The binder covers a mostly helical surface of its target, a MerR-type helix-turn-helix domain protein from Pseudomonadota. This surface combines a hydrophobic patch with acidic and basic side chains around it.

Target sequence: MKIGELSKFSQISIRMLRYYEEEGLLSPKRTVSGYRQFEIDDIDRVKLIHKLNSAGLTLKVIRKILPCWQYQSNKFSPCKEFKNGLSETLLKLDKQIELLQQSRSHLITLLKENK

Starting minibinder: SAEIERRLRAAEETVARLEREVRSFSEEEADALERQFGTLREDIFALDQVYKREGASEAFKYRLLEIYVRLWNAKERVYARRAQ

Predicted complex (target, then binder):
């Protein structure tokens, strides 16, 4: 199928699909005319990428863990890349939470100082 | 061909039935539904190979893609409920 058909049936914009390809998450073959040619299971792949990205994983992490995905059983295999990718993401999220808590504390202090 | 069209209609009927069944199912039924998802997925891929080899109509391709999206949505309802 062409990129426009993948966009229609996956409900992911063409701009995002090109961005996924640019980041190495999609590797479609080219037709003789030079157009991208996608397969039916690319629908599964792009929907999964979108779901993982929405959960806070970066496309770089997704690229590393995606080979561990088992489409038949709808789960990740227990591979090193999966465990490392999730651990890396959790550490980043924990740091962001810490920074947000520090910001909250600073605002509380400012409010107290300017009564 | 008439055979390919009959198989596509059978797949359409199967996904329509699965869409009804996933609205309400027991844990006992869930395993059977997941097996049926796998079987329909294999049928869809077989039809896609025939489409590519024999150059069937663009309308056939779009019907097949629609069945696949409907299957995907039905699978997600089962997996979402079982993850509770």
């Amino acid at each position: 199928m062409k990129i426009g058909e993948l966009s229609k049936f996956s409900q992911i914009s063409i701009r995002m699909l090109r961005y996924y390809e640019e980041e190495g998450l999609l590797s479609p073959k080219r037709t003789v005319s030079g157009y991208r040619q996608f397969e039916i299971d690319d629908i599964d792949r792009v929907k999964l990428i979108h779901k993982l990205n929405s959960a806070g994983l970066t496309l770089k992490v997704i690229r590393k863990i995606l080979p561990c995905w088992q489409y038949q059983s709808n789960k990740f295999s227990p591979c090193k890349e999966f465990k490392n990718g999730l651990s890396e993401t959790l550490l980043k999220l924990d740091k962001q939470i810490e920074l947000l808590q520090q910001s909250r504390s600073h605002l509380i202090t400012l409010l107290k100082e300017n009564k | 061909s008439a055979e390919i069209e009959r198989r596509l209609r059978a797949a359409e009927e199967t996904v329509a039935r699965l869409e009804r069944e996933v609205r309400s199912f027991s844990e006992e039924e869930a395993d059977a539904l997941e097996r049926q998802f796998g079987t329909l997925r294999e049928d869809i891929f077989a039809l896609d190979q025939v489409y590519k080899r024999e150059g069937a109509s663009e309308a056939f391709k779009y019907r097949l893609l629609e069945i696949y999206v409907r299957l995907w949505n039905a699978k997600e309802r089962v997996y979402a409920r079982r993850a509770q």

At the start, binder helix 3 lays Y62, L65, Y68 and V69 across the patch formed by target M1, F9, I40 and I43, with F45 joining from helix 2. Binder R41, K52, K61 and E76 form salt bridges with target D44, E39, E5 and K51, respectively. Every structure here is computed, and every gain, loss or unchanged result is an estimate, not a measurement.

## Step 1: position 69

With V69→F, predicted affinity is lower. The valine rests against target F9, whereas the phenylalanine variant cannot be placed reliably on the target. The ring may be too bulky for this spot. The starting sequence remains the working design.

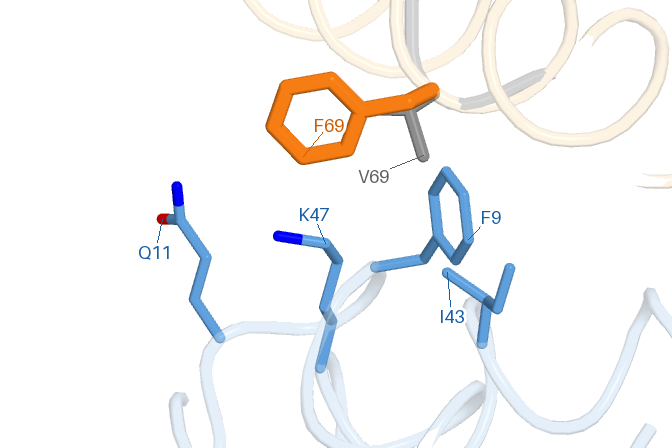
V69→F, overlaid on the earlier pose near target F9, Q11, I43 and K47, with the old side chain gray, the new one orange and target residues blue. Throughout, dashed lines are the polar contacts of just the one model drawn; some don't hold up in repeat predictions, and the text doesn't count them.

## Step 2: position 65

L65→Y is predicted to be strongly beneficial. The tyrosine keeps the leucine's contacts with target M1, F9 and I40 and also reaches E5, while binder Y68 now touches target D41. A broad ring with a polar tip plausibly covers this acid-rimmed hydrophobic patch better. The swap enters the working design.

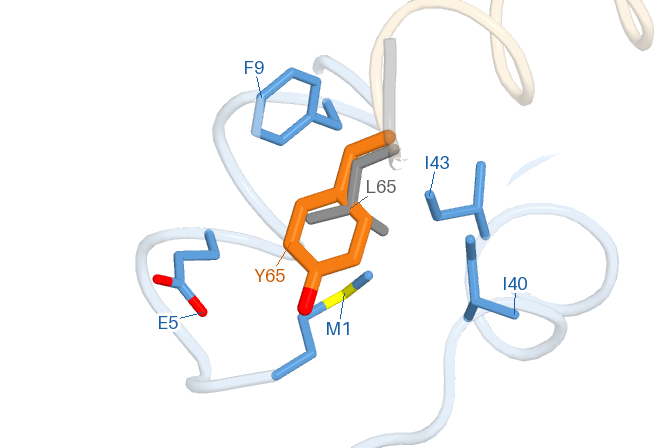
L65→Y among target M1, E5, F9, I40 and I43.

## Step 3: positions 45 and 69

Predicted affinity decreases sharply with F45→L and V69→R. Binder position 45 loses its hold on target I40 and D41, and the arginine keeps target F9 but gives up I43. Binder R7 and L64 pick up contacts, but the salt bridges from binder R41 and K52 disappear. A charge beside the hydrophobic patch may be costly, though the swaps cannot be separated. Neither is kept.

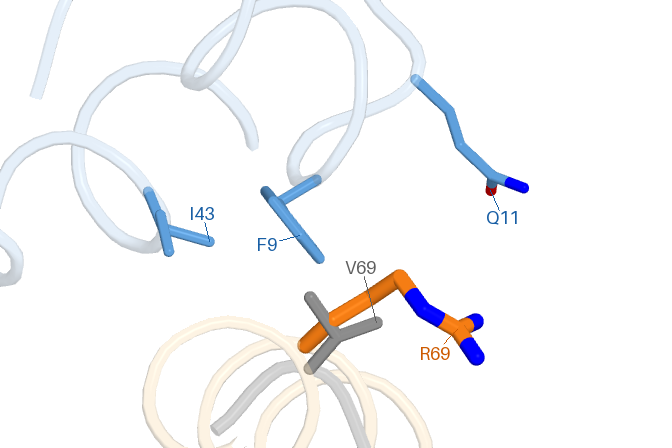
V69→R near target F9, Q11 and I43.

## Step 4: position 62

Y62→R makes predicted affinity much lower. The tyrosine hydrogen-bonds to target E5 and lies against both E5 and F9. Arginine could in principle pair with the glutamate, yet no dependable binding arrangement emerges, suggesting that the ring matters more than an opposite charge. Y62 stays.

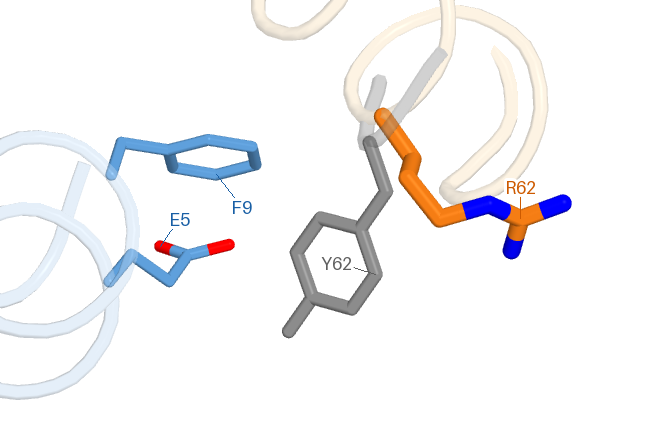
Y62→R beside target E5 and F9.

## Step 5: positions 62 and 65

Together, Y62→L and Y65→F are predicted to be strongly deleterious. The two tyrosines share target E5 and F9, and without them the binder's placement becomes uncertain. Both hydroxyls go, along with the ring at 62, so the cause cannot be narrowed to one change. The working design keeps its tyrosines.

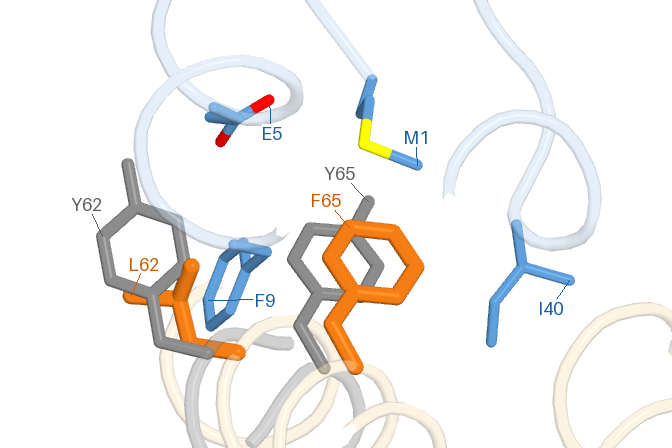
Y62→L and Y65→F with target M1, E5, F9 and I40.

## Step 6: positions 38 and 79

Predicted affinity increases with G38→M and Y79→F. The glycine in helix 2 has no lasting target contact, but methionine reaches target Y71 and Q72. The phenylalanine keeps target N74 and adds S73, while binder K75 meets target Y71 and hydrogen-bonds to its backbone. The wider footprint probably helps, although neither swap can claim the gain alone. Both are carried forward.

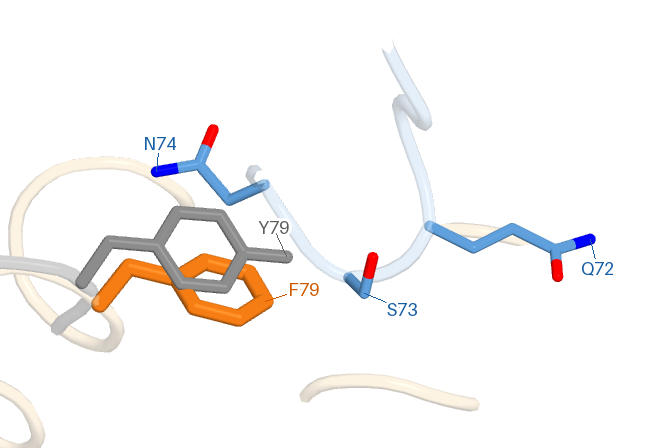
Y79→F near target Q72, S73 and N74.

## Step 7: positions 68 and 72

For Y68→D with W72→Y, predicted affinity is far lower. Binder Y68 spans target I40, D41, I43 and D44, hydrogen-bonding to the last, and binder W72 leans on target D44 and K47. The variant has no trustworthy modelled position. Aspartate would bring negative charge toward target acids, and the smaller ring at 72 may cover less. Both swaps are dropped.

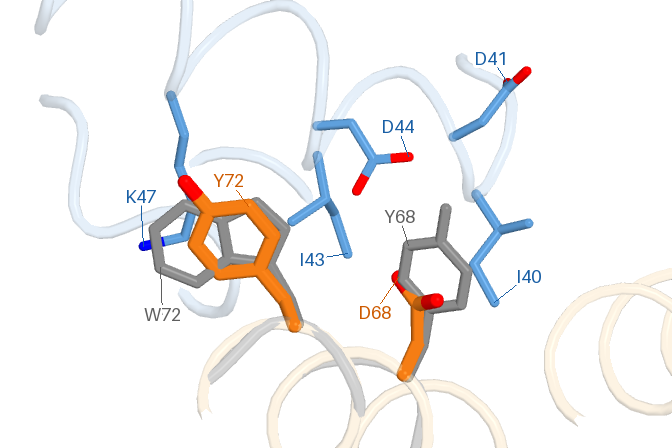
Y68→D and W72→Y, overlaid on the earlier pose near target I40, D41, I43, D44 and K47.

## Step 8: positions 48 and 69

D48→N and V69→A bring a large decrease in predicted affinity. The asparagine removes a like-charge approach to target E39 and touches target I40, which looks favorable. However, alanine only grazes target F9, where valine engages both F9 and I43. Binder M38 and R41 also lose target Y71, and binder Y65 loses target E5. Thinner packing may outweigh the electrostatic relief, and the pair is discarded.

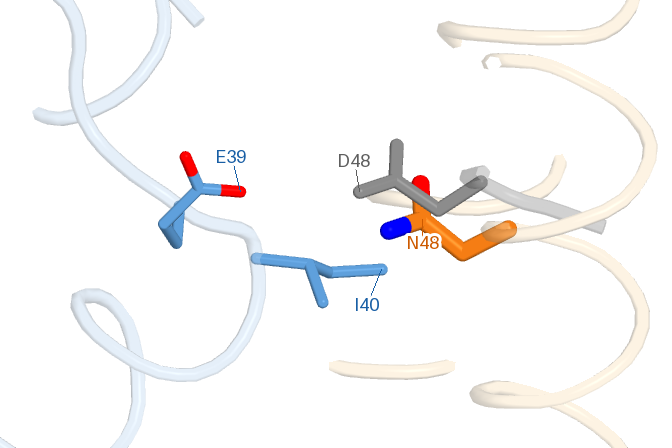
D48→N beside target E39 and I40.

## Step 9: positions 48 and 72

The combination of D48→K and W72→N is predicted to be highly deleterious. Lysine might complement target E39, but asparagine cannot match the tryptophan's broad face against target D44 and K47. With no reliable complex to inspect, that explanation remains tentative. The working design is unchanged.

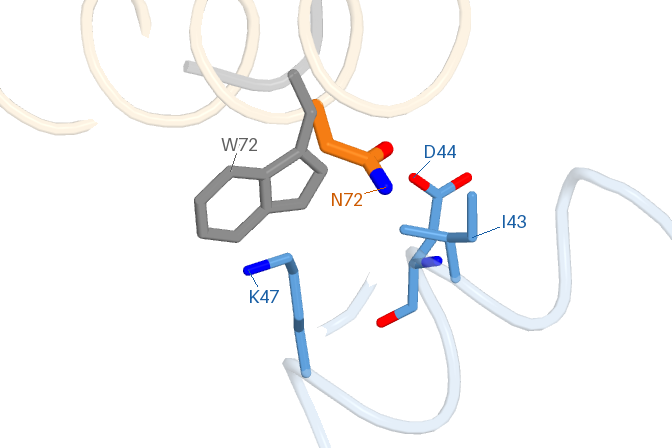
W72→N, overlaid on the earlier pose near target I43, D44 and K47.

## Step 10: positions 45 and 62

With F45→Y and Y62→R, predicted affinity decreases steeply. The original rings contact target I40 and D41 from position 45, and target E5 and F9 from 62; the variant's placement is unresolved. Y62→R behaves this way alone in step 4, so little can be learned about tyrosine at 45. Neither swap is adopted.

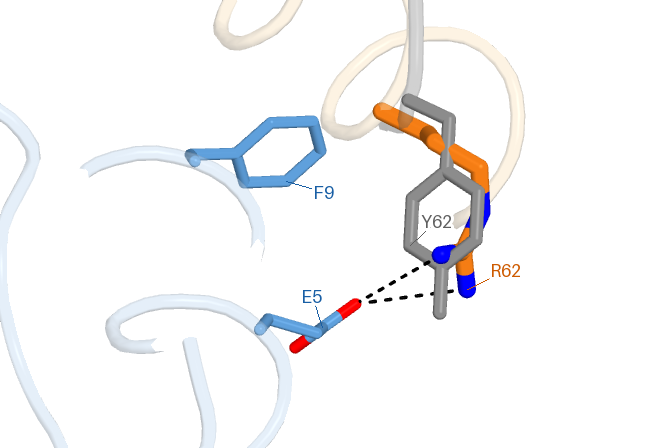
Y62→R with target E5 and F9.

## Step 11: positions 66 and 79

Predicted affinity is much lower after E66→Y and F79→W. Binder position 66 only brushes target F9 with either side chain. The tryptophan leaves target S73 and N74 for L48, K51 and W69, and binder W72 gains target L48. Meanwhile, binder M38 and K75 stop resting on target Y71, and binder Y65 loses target E5. The larger ring may shift the binder unfavorably. The pair is set aside.

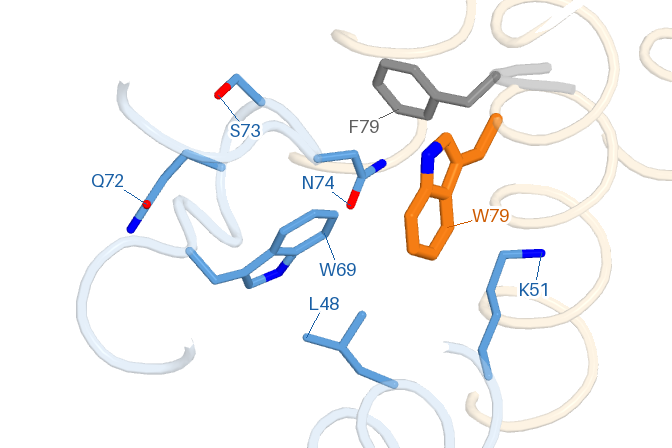
F79→W among target L48, K51, W69, Q72, S73 and N74.

## Step 12: positions 45 and 68

F45→L paired with Y68→I is predicted to be beneficial. The leucine trades target I40 and D41 for Y71. The isoleucine keeps target I40 and I43 but gives up D41 and D44, hydrogen bond included. Binder Y65 exchanges target E5 for I43, binder M38 moves from target Y71 to S73, and binder E42 meets target Q72, while binder K75 loses its backbone hydrogen bond.

Smaller aliphatic side chains may let the helices settle more snugly. F45→L also appears in step 3, so its effect either depends on its neighbors or is masked by its partner swap. Both swaps join the working design.

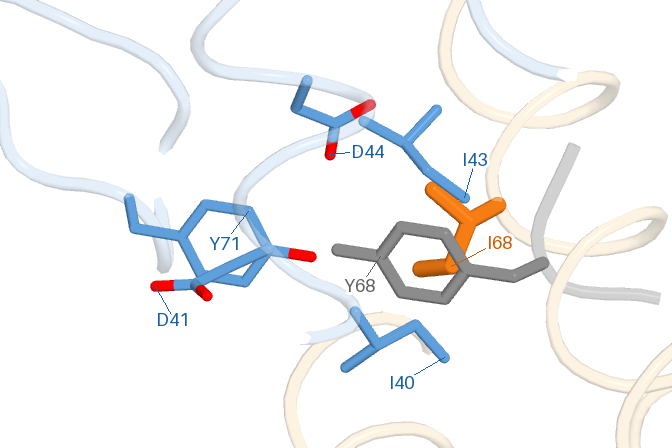
Y68→I among target I40, D41, I43, D44 and Y71.

## Step 13: positions 69 and 76

Predicted affinity decreases with V69→A and E76→Q. Alanine only skims target F9 and K47, and glutamine reduces the salt bridge with target K51 to a hydrogen bond. Binder F79, which lies against that lysine in the working design, loses it too. A new salt bridge from binder R41 to target D41 apparently does not compensate. Neither swap is retained.

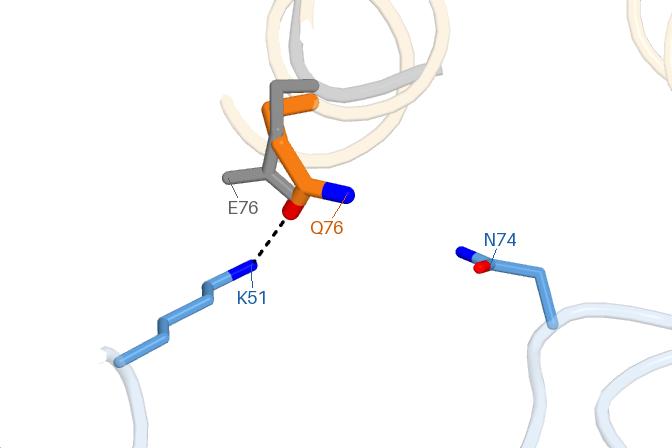
E76→Q near target K51 and N74.

## Step 14: position 66

E66→D is predicted to be neutral. Both acids make only glancing contact with target F9, so shortening the side chain probably costs little. The working design keeps E66.

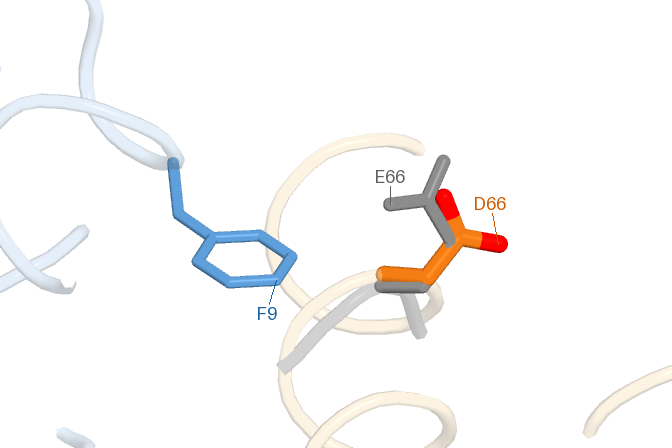
E66→D beside target F9.

## Step 15: positions 66 and 76

When E66→D accompanies E76→Q, predicted affinity is lower. The salt bridge with target K51 again becomes a hydrogen bond. Binder R41 gains target D41, and binder E42 loses target Q72. Since E66→D alone is predicted to be neutral, the decrease points to E76→Q, probably through its lost charge. The working design stands.

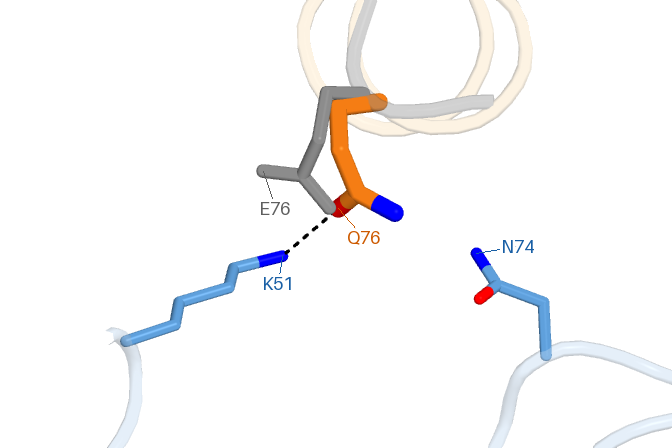
E76→Q with target K51 and N74.

## Step 16: positions 34 and 79

E34→Q with F79→R is predicted to be deleterious. The glutamine, at a previously unengaged position in helix 2, just reaches target Q72 and S73. Arginine replaces a ring lying along target K51 with a positive charge that likely repels it. Binder R41 switches its salt bridge from target D44 to D41 and binder L64 gains target I40, but binder M38 and E42 lose target S73 and Q72, respectively. These swaps are not kept.

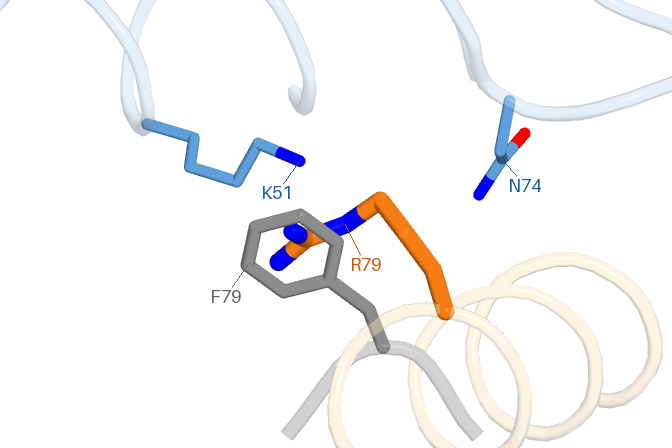
F79→R near target K51 and N74.

## The resulting design

The best design comes from step 12 and carries G38→M, F45→L, L65→Y, Y68→I and Y79→F. Its predicted affinity is far higher than at the start, and its interface is modelled with confidence.

Final sequence: SAEIERRLRAAEETVARLEREVRSFSEEEADALERQFMTLREDILALDQVYKREGASEAFKYRLYEIIVRLWNAKERVFARRAQ

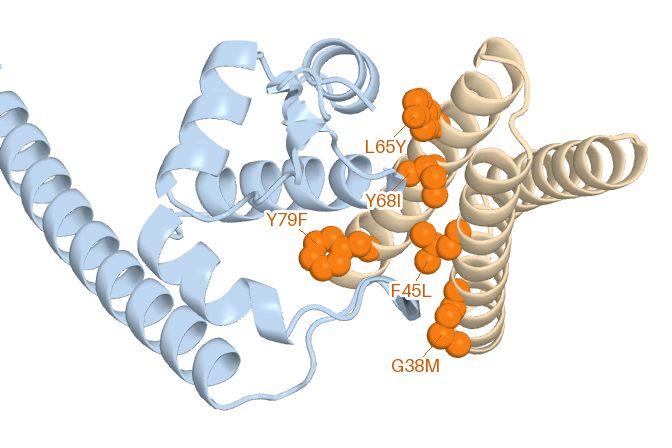
The whole final complex, with the target pale blue, the binder pale orange and side chains that differ from the start as orange spheres.

## What this target wants

The predictions favor tyrosines at binder positions 62 and 65 over the patch around target F9, with medium-sized aliphatic neighbors: isoleucine at 68 against target I40 and I43, and valine at 69. They also favor keeping tryptophan at 72 across target D44, K47 and L48, and an acid at 76 facing target K51. Methionine at 38 and leucine at 45 cover target Y71 to S73, and phenylalanine at 79 lies along target K51, though each is supported only as part of a pair. Binder position 66 accepts either acid.

The clearest swaps to avoid are arginine at 62, phenylalanine at 69 and glutamine at 76. Paired swaps also caution against alanine or arginine at 69, aspartate at 68, a smaller residue at 72, and tryptophan or arginine at 79.